The most distinctive residue of this site is a tryptophan: a broad aromatic surface in a neighborhood rich in acidic side chains. It belongs to a chagasin-domain-containing protein of the inhibitor I42 family, from Pseudomonadota. The binder is an antibody Fv, with heavy chain HC and light chain LC. All structures here are computed, and every verdict on binding comes from a predicted score of the interface, not from an experiment.

Target: MDSPSLSIRSTASKRELVFSQRQDERFHVELKGFEVSASTDVWAYTDAAGLNNLFQELGSLDKPWQGDRSWGAIEGDFSLSATCTSLGSVTFRVKIRGAQGAPEEWEVSAGLVIEFGQLEQIARSSNAFFCT

Starting binder: VH: QVQLQQSDAELVKPGASVKISCKASGYNVTRFVIHWVKQKPEQGLEWIGYIAILNGKTKYNEKFKGKATLTADKSSSTAYMQLNSLTSEDSAVYFCKMGRYQYWGQGTTLTVSS VL: DIVMTQSQKFMSTSLGNRVSVTCKASQNVYKYLAWFQQKPGQSPKTLIYSASLRMSGVPDRFTGSGSGTDFTLTINNVQSEDLAEYFCQQVYRPPYTFGGGTKLEIK

Predicted starting complex, target first:
Amino acid sequence: MDSPSLSIRSTASKRELVFSQRQDERFHVELKGFEVSASTDVWAYTDAAGLNNLFQELGSLDKPWQGDRSWGAIEGDFSLSATCTSLGSVTFRVKIRGAQGAPEEWEVSAGLVIEFGQLEQIARSSNAFFCT
Amino acid sequence: QVQLQQSDAELVKPGASVKISCKASGYNVTRFVIHWVKQKPEQGLEWIGYIAILNGKTKYNEKFKGKATLTADKSSSTAYMQLNSLTSEDSAVYFCKMGRYQYWGQGTTLTVSS
Amino acid sequence: DIVMTQSQKFMSTSLGNRVSVTCKASQNVYKYLAWFQQKPGQSPKTLIYSASLRMSGVPDRFTGSGSGTDFTLTINNVQSEDLAEYFCQQVYRPPYTFGGGTKLEIK
């Protein structure tokens, strides 16, 4: 009810990346809606602001960029890398990992496509999620 | 495979300081967070704090602020805990562990004797 | 601080029996609870994380259950090598506090 969430929806499919359950140095991440579903609890430690900082950086850009801009939890629970074509097609490459040391370890990697013009709204939504 | 090797046992006098080391070895160990835990003889465990070797950032149990100082050397993949103004209450076994609960050091026994 | 209480300091059982070690949190810690085993003279060994998920190499006779404030470590078919002290720890909110421990003995 009261916990905000941050949802990023693909423009190319029903794929959705959802962040929820923010508390201190932790949050929950879920990838769902198209072909692949995965979720994990992320422990970002002292870098809990790092994902929000990435979204703020991306939302401040005035034109497509070259190369990767990324963030990842220090122990590898989750990472997100953003690339952009010259025409403004943005791909988030998402990696989600189950608990290290489990007998059935797993990792999921998938792309999620959005448009450059969505980055400002994502930044605002991210700020609402991480800074409340 | 990952291993944590701690420095040898220490026997020290009240009022002194001591610095305990925890060297991590294995694949990709600089990406892990090192937690420090105190265990007094025949008693429970207390979480002291953690340090990220990669960037030196820390978090402390408020009870141990001023008593413990956590530092790290990224190039040697070694975490350190300095304990100051030692008293008999600081006599304990101190463990380092990697943050996802998988690997514990062998422990360092500290004896503070007047 | 979140207080973790293991109400039984000692438990005795016979080989092959089932025992349950309990741990109660003073506040909701959701599923952020780990269980450790410590044998005399040794470092702790992680058994269970996220309340119910077994670490690799831990026999399946060890199971964790519960969420919120009430947690249980169950050892089925107790073996002689299970004689140890068992601790819980919440890893939800710092300081990450431990329970006081439960020593398991075999009659």

Residues are counted sequentially along each chain shown, not by an antibody scheme. The tryptophan is W43 of the target, and its acidic neighbors include E25, D41, E75 and D77. In the starting model, HC H35 and LC Y96 rest against W43. HC Y50 contacts E25, Y45 and T46, while HC R100 pairs with D77. LC S56 meets G101 backbone to backbone. This design is the first current lead.

## Variant 1

What happens when HC G99->F and HC R100->V are made together? G99 only grazes Y45 and E75, while R100 lies against E75 and Q100 and forms a salt bridge with D77.

Prediction: the pair is neutral, and the current lead stays. F99 now rests on W43. V100 keeps its contacts with E75 and Q100 but cannot pair with D77. The new aromatic contact may offset the lost charge pairing.

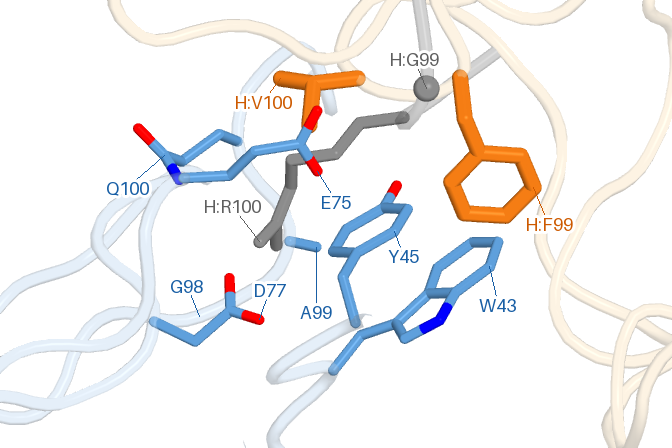
Close-up of HC G99->F and R100->V, with the old side chains gray, the new ones orange, and target residues including W43, E75 and D77 blue. In every panel, a dashed line is a polar contact in that particular model; the discussion ignores those that don't recur across predictions.

## Variant 2

Can the light chain spare two tyrosines, through LC Y92->M and LC Y96->G? Y92 sits against Q23; Y96 contacts W43 and hydrogen-bonds to E25.

Prediction: this variant ranks about level with the current lead, which is kept. M92 still covers Q23, but G96 has no steady target contact. Elsewhere, LC Y30 gains contact with Q23, and HC R100 trades E75 and Q100 for the backbone of D41. These shifts may compensate for the missing ring.

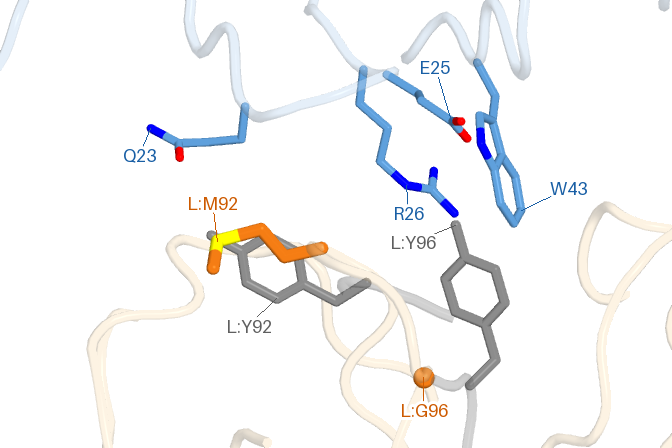
Close-up of LC Y92->M and Y96->G, with target residues Q23, E25, R26 and W43.

## Variant 3

Does one positive charge serve as well as another? HC R100->K alters the residue that contacts E75 and Q100 and pairs with D77. LC Y30->R comes with it, at a position without steady target contact.

Prediction: the combination improves binding, and it becomes the current lead. K100 keeps all of R100's contacts and adds a hydrogen bond from its backbone to E75; R30 only skims Q21. Lysine's retained charge suits the acidic surroundings, though the gain cannot be assigned to either change alone.

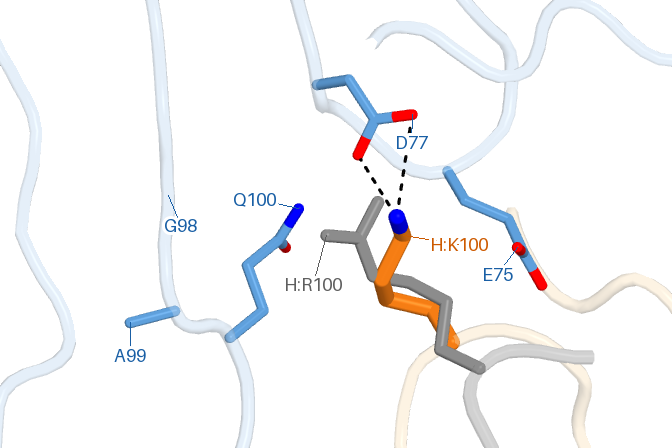
Close-up of HC R100->K, with target residues including E75, D77 and Q100.

## Variant 4

What if two central heavy-chain residues change, by HC Y50->A and HC K100->Q? Y50 contacts E25, Y45 and T46, with hydrogen bonds to E25 and the backbone of T46. K100 contacts E75 and Q100 and pairs with D77.

Prediction: the complex is strongly destabilized, so the current lead remains. A50 merely grazes Y45. Q100 turns to R26 and W43, while HC H35 loses W43 and HC K59 loses its contacts with D24 and E25. Alanine has neither tyrosine's ring nor its hydroxyl, which probably contributes to the loss.

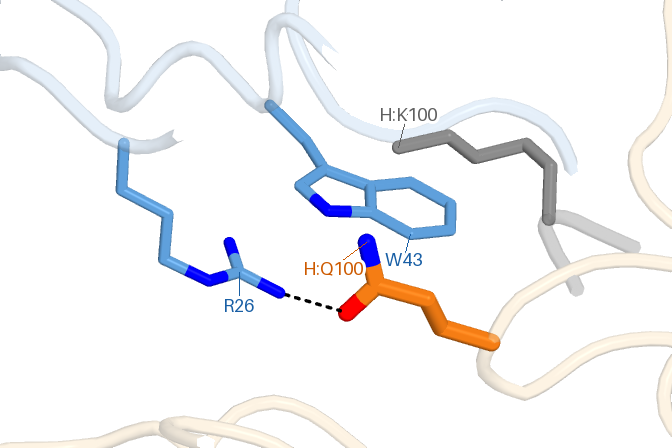
Close-up of HC K100->Q, with target residues R26 and W43.

## Variant 5

How much does a single hydroxyl matter? HC Y50->F removes it from the residue bonded to E25 and T46. Alongside it, HC K100->D replaces the partner of D77, and LC S56->N alters the residue that bonds to G101 through its backbone.

Prediction: binding is severely impaired, and the current lead is unchanged. F50 still covers Y45 and T46 but loses both hydrogen bonds. D100 scarcely reaches W43, and N56 contacts P103 instead of G101. A negative charge at HC 100 is likely a poor match for nearby acids, but three changes share this result.

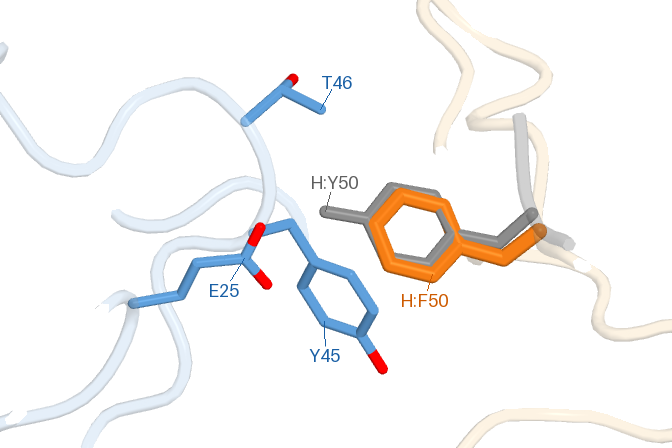
Close-up of HC Y50->F, with target residues E25, Y45 and T46.

## Variant 6

Would a charge at HC 50 suit E25 better? HC Y50->R replaces the tyrosine that contacts E25, Y45 and T46. LC V91->D alters a residue whose backbone bonds to R26, and LC P94->Y one that grazes D24.

Prediction: this variant ranks worse and is not carried forward. R50 does pair with E25 and touch Y45, but T46 is lost. D91 keeps the backbone bond and adds W43; Y94 gains contacts with D24 and E25. Meanwhile HC K59 loses its salt bridges with both acids, perhaps because R50 competes for the same negative charge.

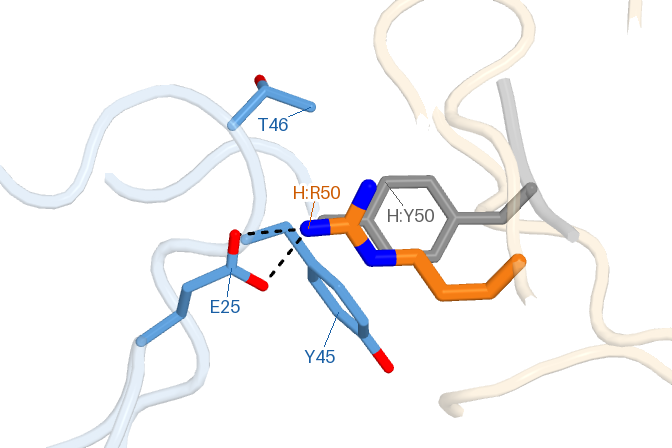
Close-up of HC Y50->R, with target residues E25, Y45 and T46.

## Variant 7

Is there slack at the edge of the heavy-chain contact? HC L54->V trims a side chain resting on I74, and HC Y101->R replaces one that grazes R97, Q100 and G101.

Prediction: the changes are neutral, and the current lead holds. V54 still rests on I74, while R101 makes no steady contact. Valine is smaller than leucine but equally nonpolar, which may be enough for I74.

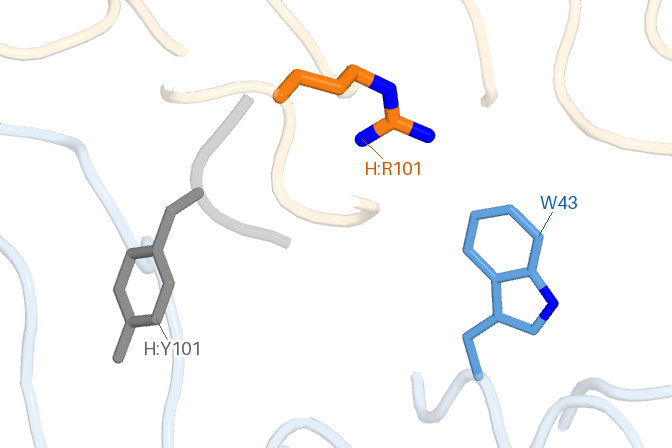
Close-up of HC Y101->R, with target residue W43.

## Variant 8

What do two light contacts contribute? HC T58->G strips the side chain from a residue that brushes T46, and HC Y101->F removes the hydroxyl from one that grazes R97, Q100 and G101.

Prediction: the calculation neither favors nor disfavors this variant, and the current lead stays. G58 still brushes T46; F101 has no steady contact. With so little contact at stake, a small effect is unsurprising.

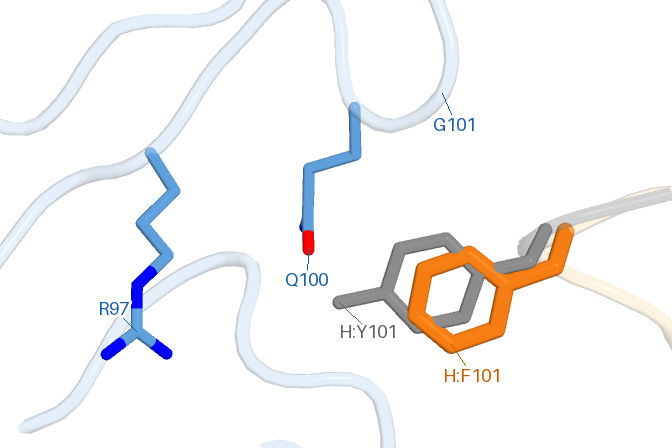
Close-up of HC Y101->F, with target residues R97, Q100 and G101.

## Variant 9

Can a compact nonpolar residue stand in at HC 50? HC Y50->V replaces the tyrosine bonded to E25 and T46. HC R31->K accompanies it; R31 hydrogen-bonds to the backbone of I74 but lies near the like-charged R97.

Prediction: the pair is strongly deleterious, and the current lead is retained. V50 reaches only Y45, and K31 just grazes I74. HC K59 loses D24, although LC R93 now pairs with that acid and HC K100 meets W43. Valine cannot supply tyrosine's polar contacts, a plausible part of the loss.

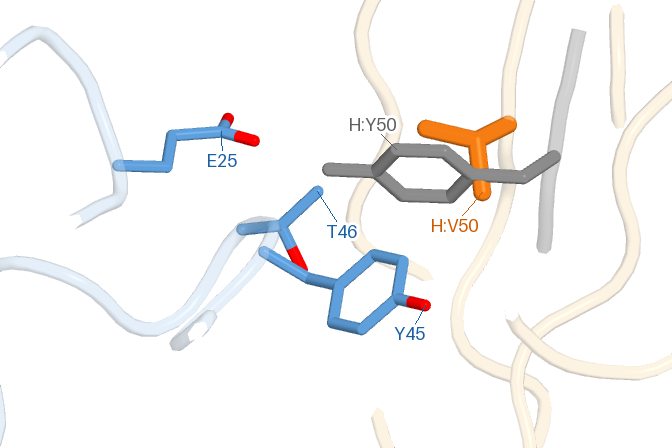
Close-up of HC Y50->V, with target residues E25, Y45 and T46.

## Variant 10

Do more salt bridges mean a better score? HC G99->R puts a long, charged side chain where glycine only grazes Y45 and E75. LC R93->L removes a charge from a residue resting on Q23.

Prediction: the variant is neutral, so the current lead continues. R99 contacts W43 and pairs with E75 and D77, and L93 still covers Q23. The contacts alone do not show why these additions bring no gain.

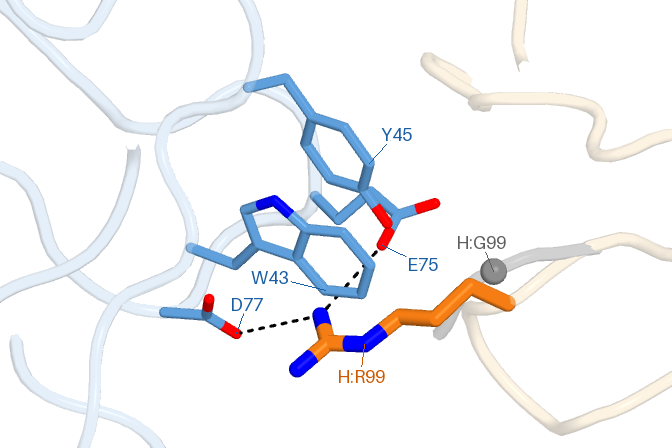
Close-up of HC G99->R, with target residues W43, Y45, E75 and D77.

## Variant 11

Is the arginine at HC 31 needed? HC R31->S removes the side chain that bonds to the backbone of I74 near R97. HC Y101->F is made with it, at the position grazing R97, Q100 and G101.

Prediction: little changes, and the current lead stays in place. S31 only skims I74 and E75, and F101 has no steady contact. Relief from the like charge of R97 may balance the lost hydrogen bond.

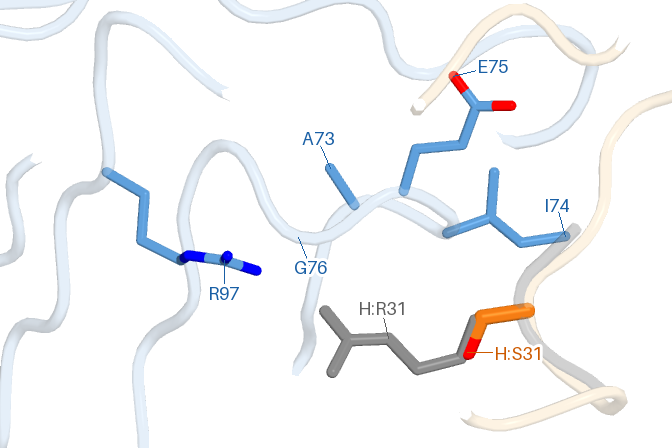
Close-up of HC R31->S, with target residues including I74, E75 and R97.

## Variant 12

What follows from exchanging polar and nonpolar character at three positions? HC L54->Q affects contact with I74. LC Y32->I replaces a tyrosine touching R26 and D41, with a hydrogen bond to D41. LC Y49->R replaces one that rests on A99 and bonds to the backbone of Q100.

Prediction: this variant is disfavored by the calculation, and the current lead remains. The modelled pose shifts. Q54 only grazes I74, I32 moves to Q23, and R49 pairs with D41. LC M55 loses G101, and LC K31 loses its salt bridge with D41. The polar Q54 probably suits nonpolar I74 less well, but the wider shift prevents assigning blame.

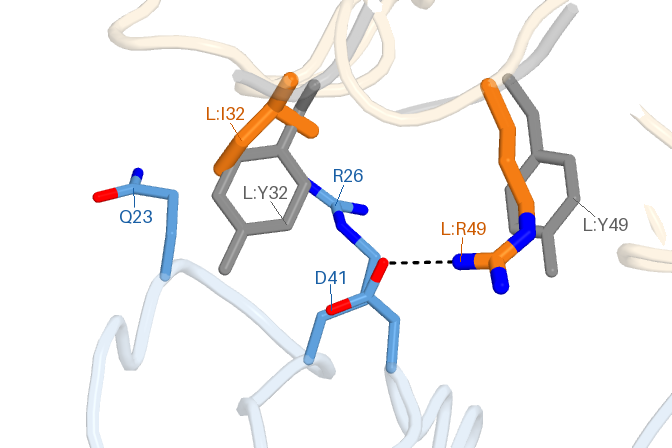
Close-up of LC Y32->I and Y49->R, with target residues Q23, R26 and D41.

## Variant 13

Do two more peripheral side chains matter? HC T58->N alters a residue brushing T46, and LC R54->M one that skims A102 and P103.

Prediction: the effect is neutral, and the current lead is kept. Both new residues retain the same slight contacts, while LC Y96 gains a hydrogen bond to E25. Marginal contact before and after fits a marginal effect.

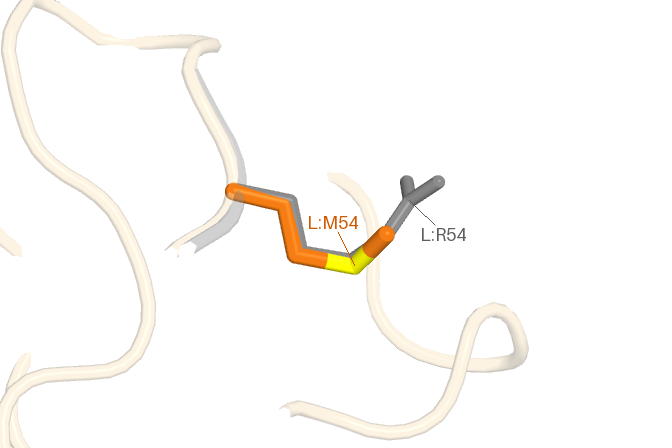
Close-up of LC R54->M, where no target residue is close enough to be drawn.

## Variant 14

Can three side chains be cut down together? HC T58->A alters a residue that brushes T46. LC Y32->L replaces the tyrosine touching R26 and D41, and LC R93->S shortens the arginine resting on Q23.

Prediction: the trio is beneficial, and it becomes the current lead. A58 still brushes T46, L32 keeps R26 but loses D41, and S93 only skims Q23. LC K31 also loses D41, while HC Y101 gains contact with E105. The contacts do not readily explain the improvement, and no single change can claim it.

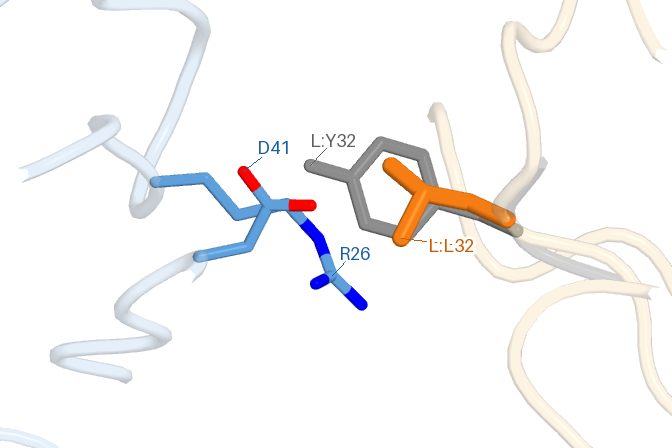
Close-up of LC Y32->L, with target residues R26 and D41.

## Variant 15

Can the first two heavy-chain loops take on more nonpolar character? HC V33->L enlarges a residue that touches Y45 and E75 and bonds to E75 through its backbone. HC Y50->F again removes the hydroxyl that serves E25 and T46. LC S56->N alters the residue making two hydrogen bonds with the backbone of G101.

Prediction: the complex is strongly destabilized, and the current lead stands. The pose shifts: L33 keeps only E75, F50 moves to W43 and I74, and N56 meets P103. HC H35 loses W43 and Y45. Phenylalanine's missing polar group may contribute, though the changes are not separated.

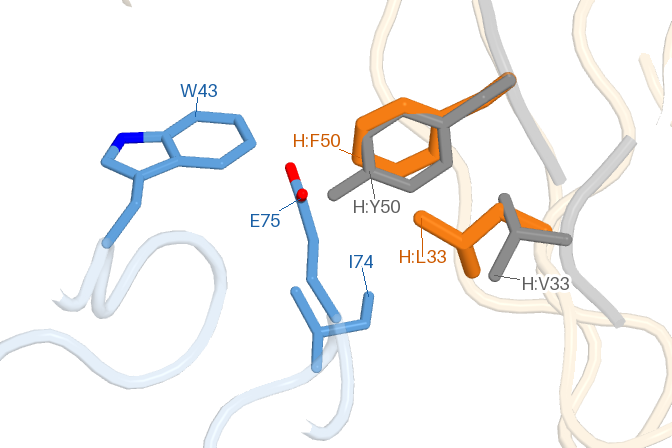
Close-up of HC V33->L and Y50->F, with target residues W43, I74 and E75.

## Variant 16

Are three heavy-chain lysines replaceable? HC K57->S alters contact with T46, HC K59->N removes the partner of D24 and E25, and HC K100->R alters the residue that contacts E75 and Q100 and pairs with D77.

Prediction: the set is neutral, and the current lead is not replaced. S57 and N59 hydrogen-bond to T46 and E25. R100 keeps E75 and Q100 but not the D77 salt bridge. LC R30 now pairs with D41, which may offset some of the lost charge pairing.

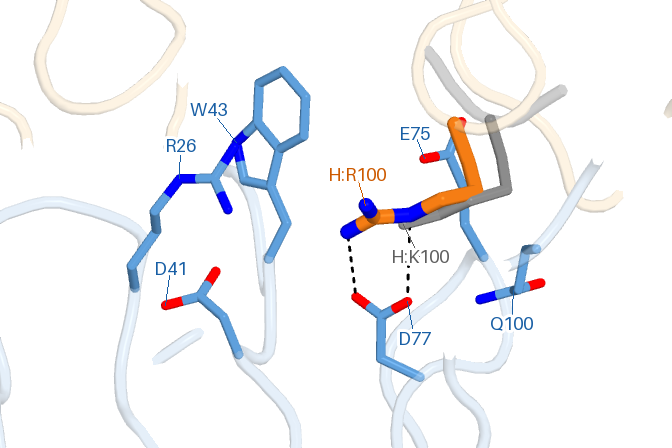
Close-up of HC K100->R, with target residues including W43, E75, D77 and Q100.

## The final design

The overall best is the design from variant 14. It carries HC T58->A and R100->K, with LC Y30->R, Y32->L and R93->S, and it ranks far better than the start in the calculation.

Final binder: VH: QVQLQQSDAELVKPGASVKISCKASGYNVTRFVIHWVKQKPEQGLEWIGYIAILNGKAKYNEKFKGKATLTADKSSSTAYMQLNSLTSEDSAVYFCKMGKYQYWGQGTTLTVSS VL: DIVMTQSQKFMSTSLGNRVSVTCKASQNVRKLLAWFQQKPGQSPKTLIYSASLRMSGVPDRFTGSGSGTDFTLTINNVQSEDLAEYFCQQVYSPPYTFGGGTKLEIK

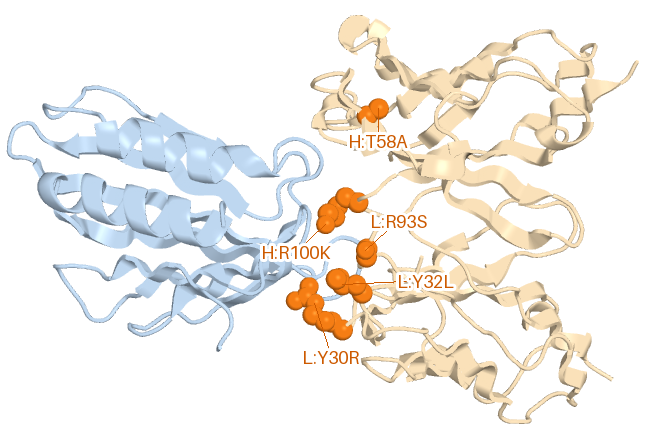
The whole final complex, target pale blue and binder pale orange, with the side chains that differ from the start as orange spheres.

## What this target wants from a binder

The predictions most consistently favor tyrosine at HC 50, where an aromatic ring meets Y45 and T46 and polar contacts reach E25 and the backbone of T46. Every variant replacing it, with A, F, V or R, ranks worse, usually by a wide margin. Each also carries other changes, so the size of the tyrosine's own contribution remains open.

At HC 100, a positive side chain suits E75 and D77. Lysine is in the final design and arginine is tolerated, but so is valine alongside G99->F, so charge is not an absolute requirement. Glutamine and aspartate appear only in much worse variants that also lose Y50; aspartate is the riskier choice on charge grounds.

Keeping HC V33 and LC S56 is prudent, since their replacements occur only in strongly disfavored sets. At HC 54, a nonpolar residue fits I74. LC 32 accepts leucine in the final design, while isoleucine appears in a worse set with a shifted pose.

HC 31, 58, 99 and 101 look permissive, as do LC 54, 92, 93 and 96, in the combinations tried. The broader lesson is to protect the aromatic and polar contacts of Y50, match the acidic patch with positive charge, and avoid judging a design by its number of salt bridges alone.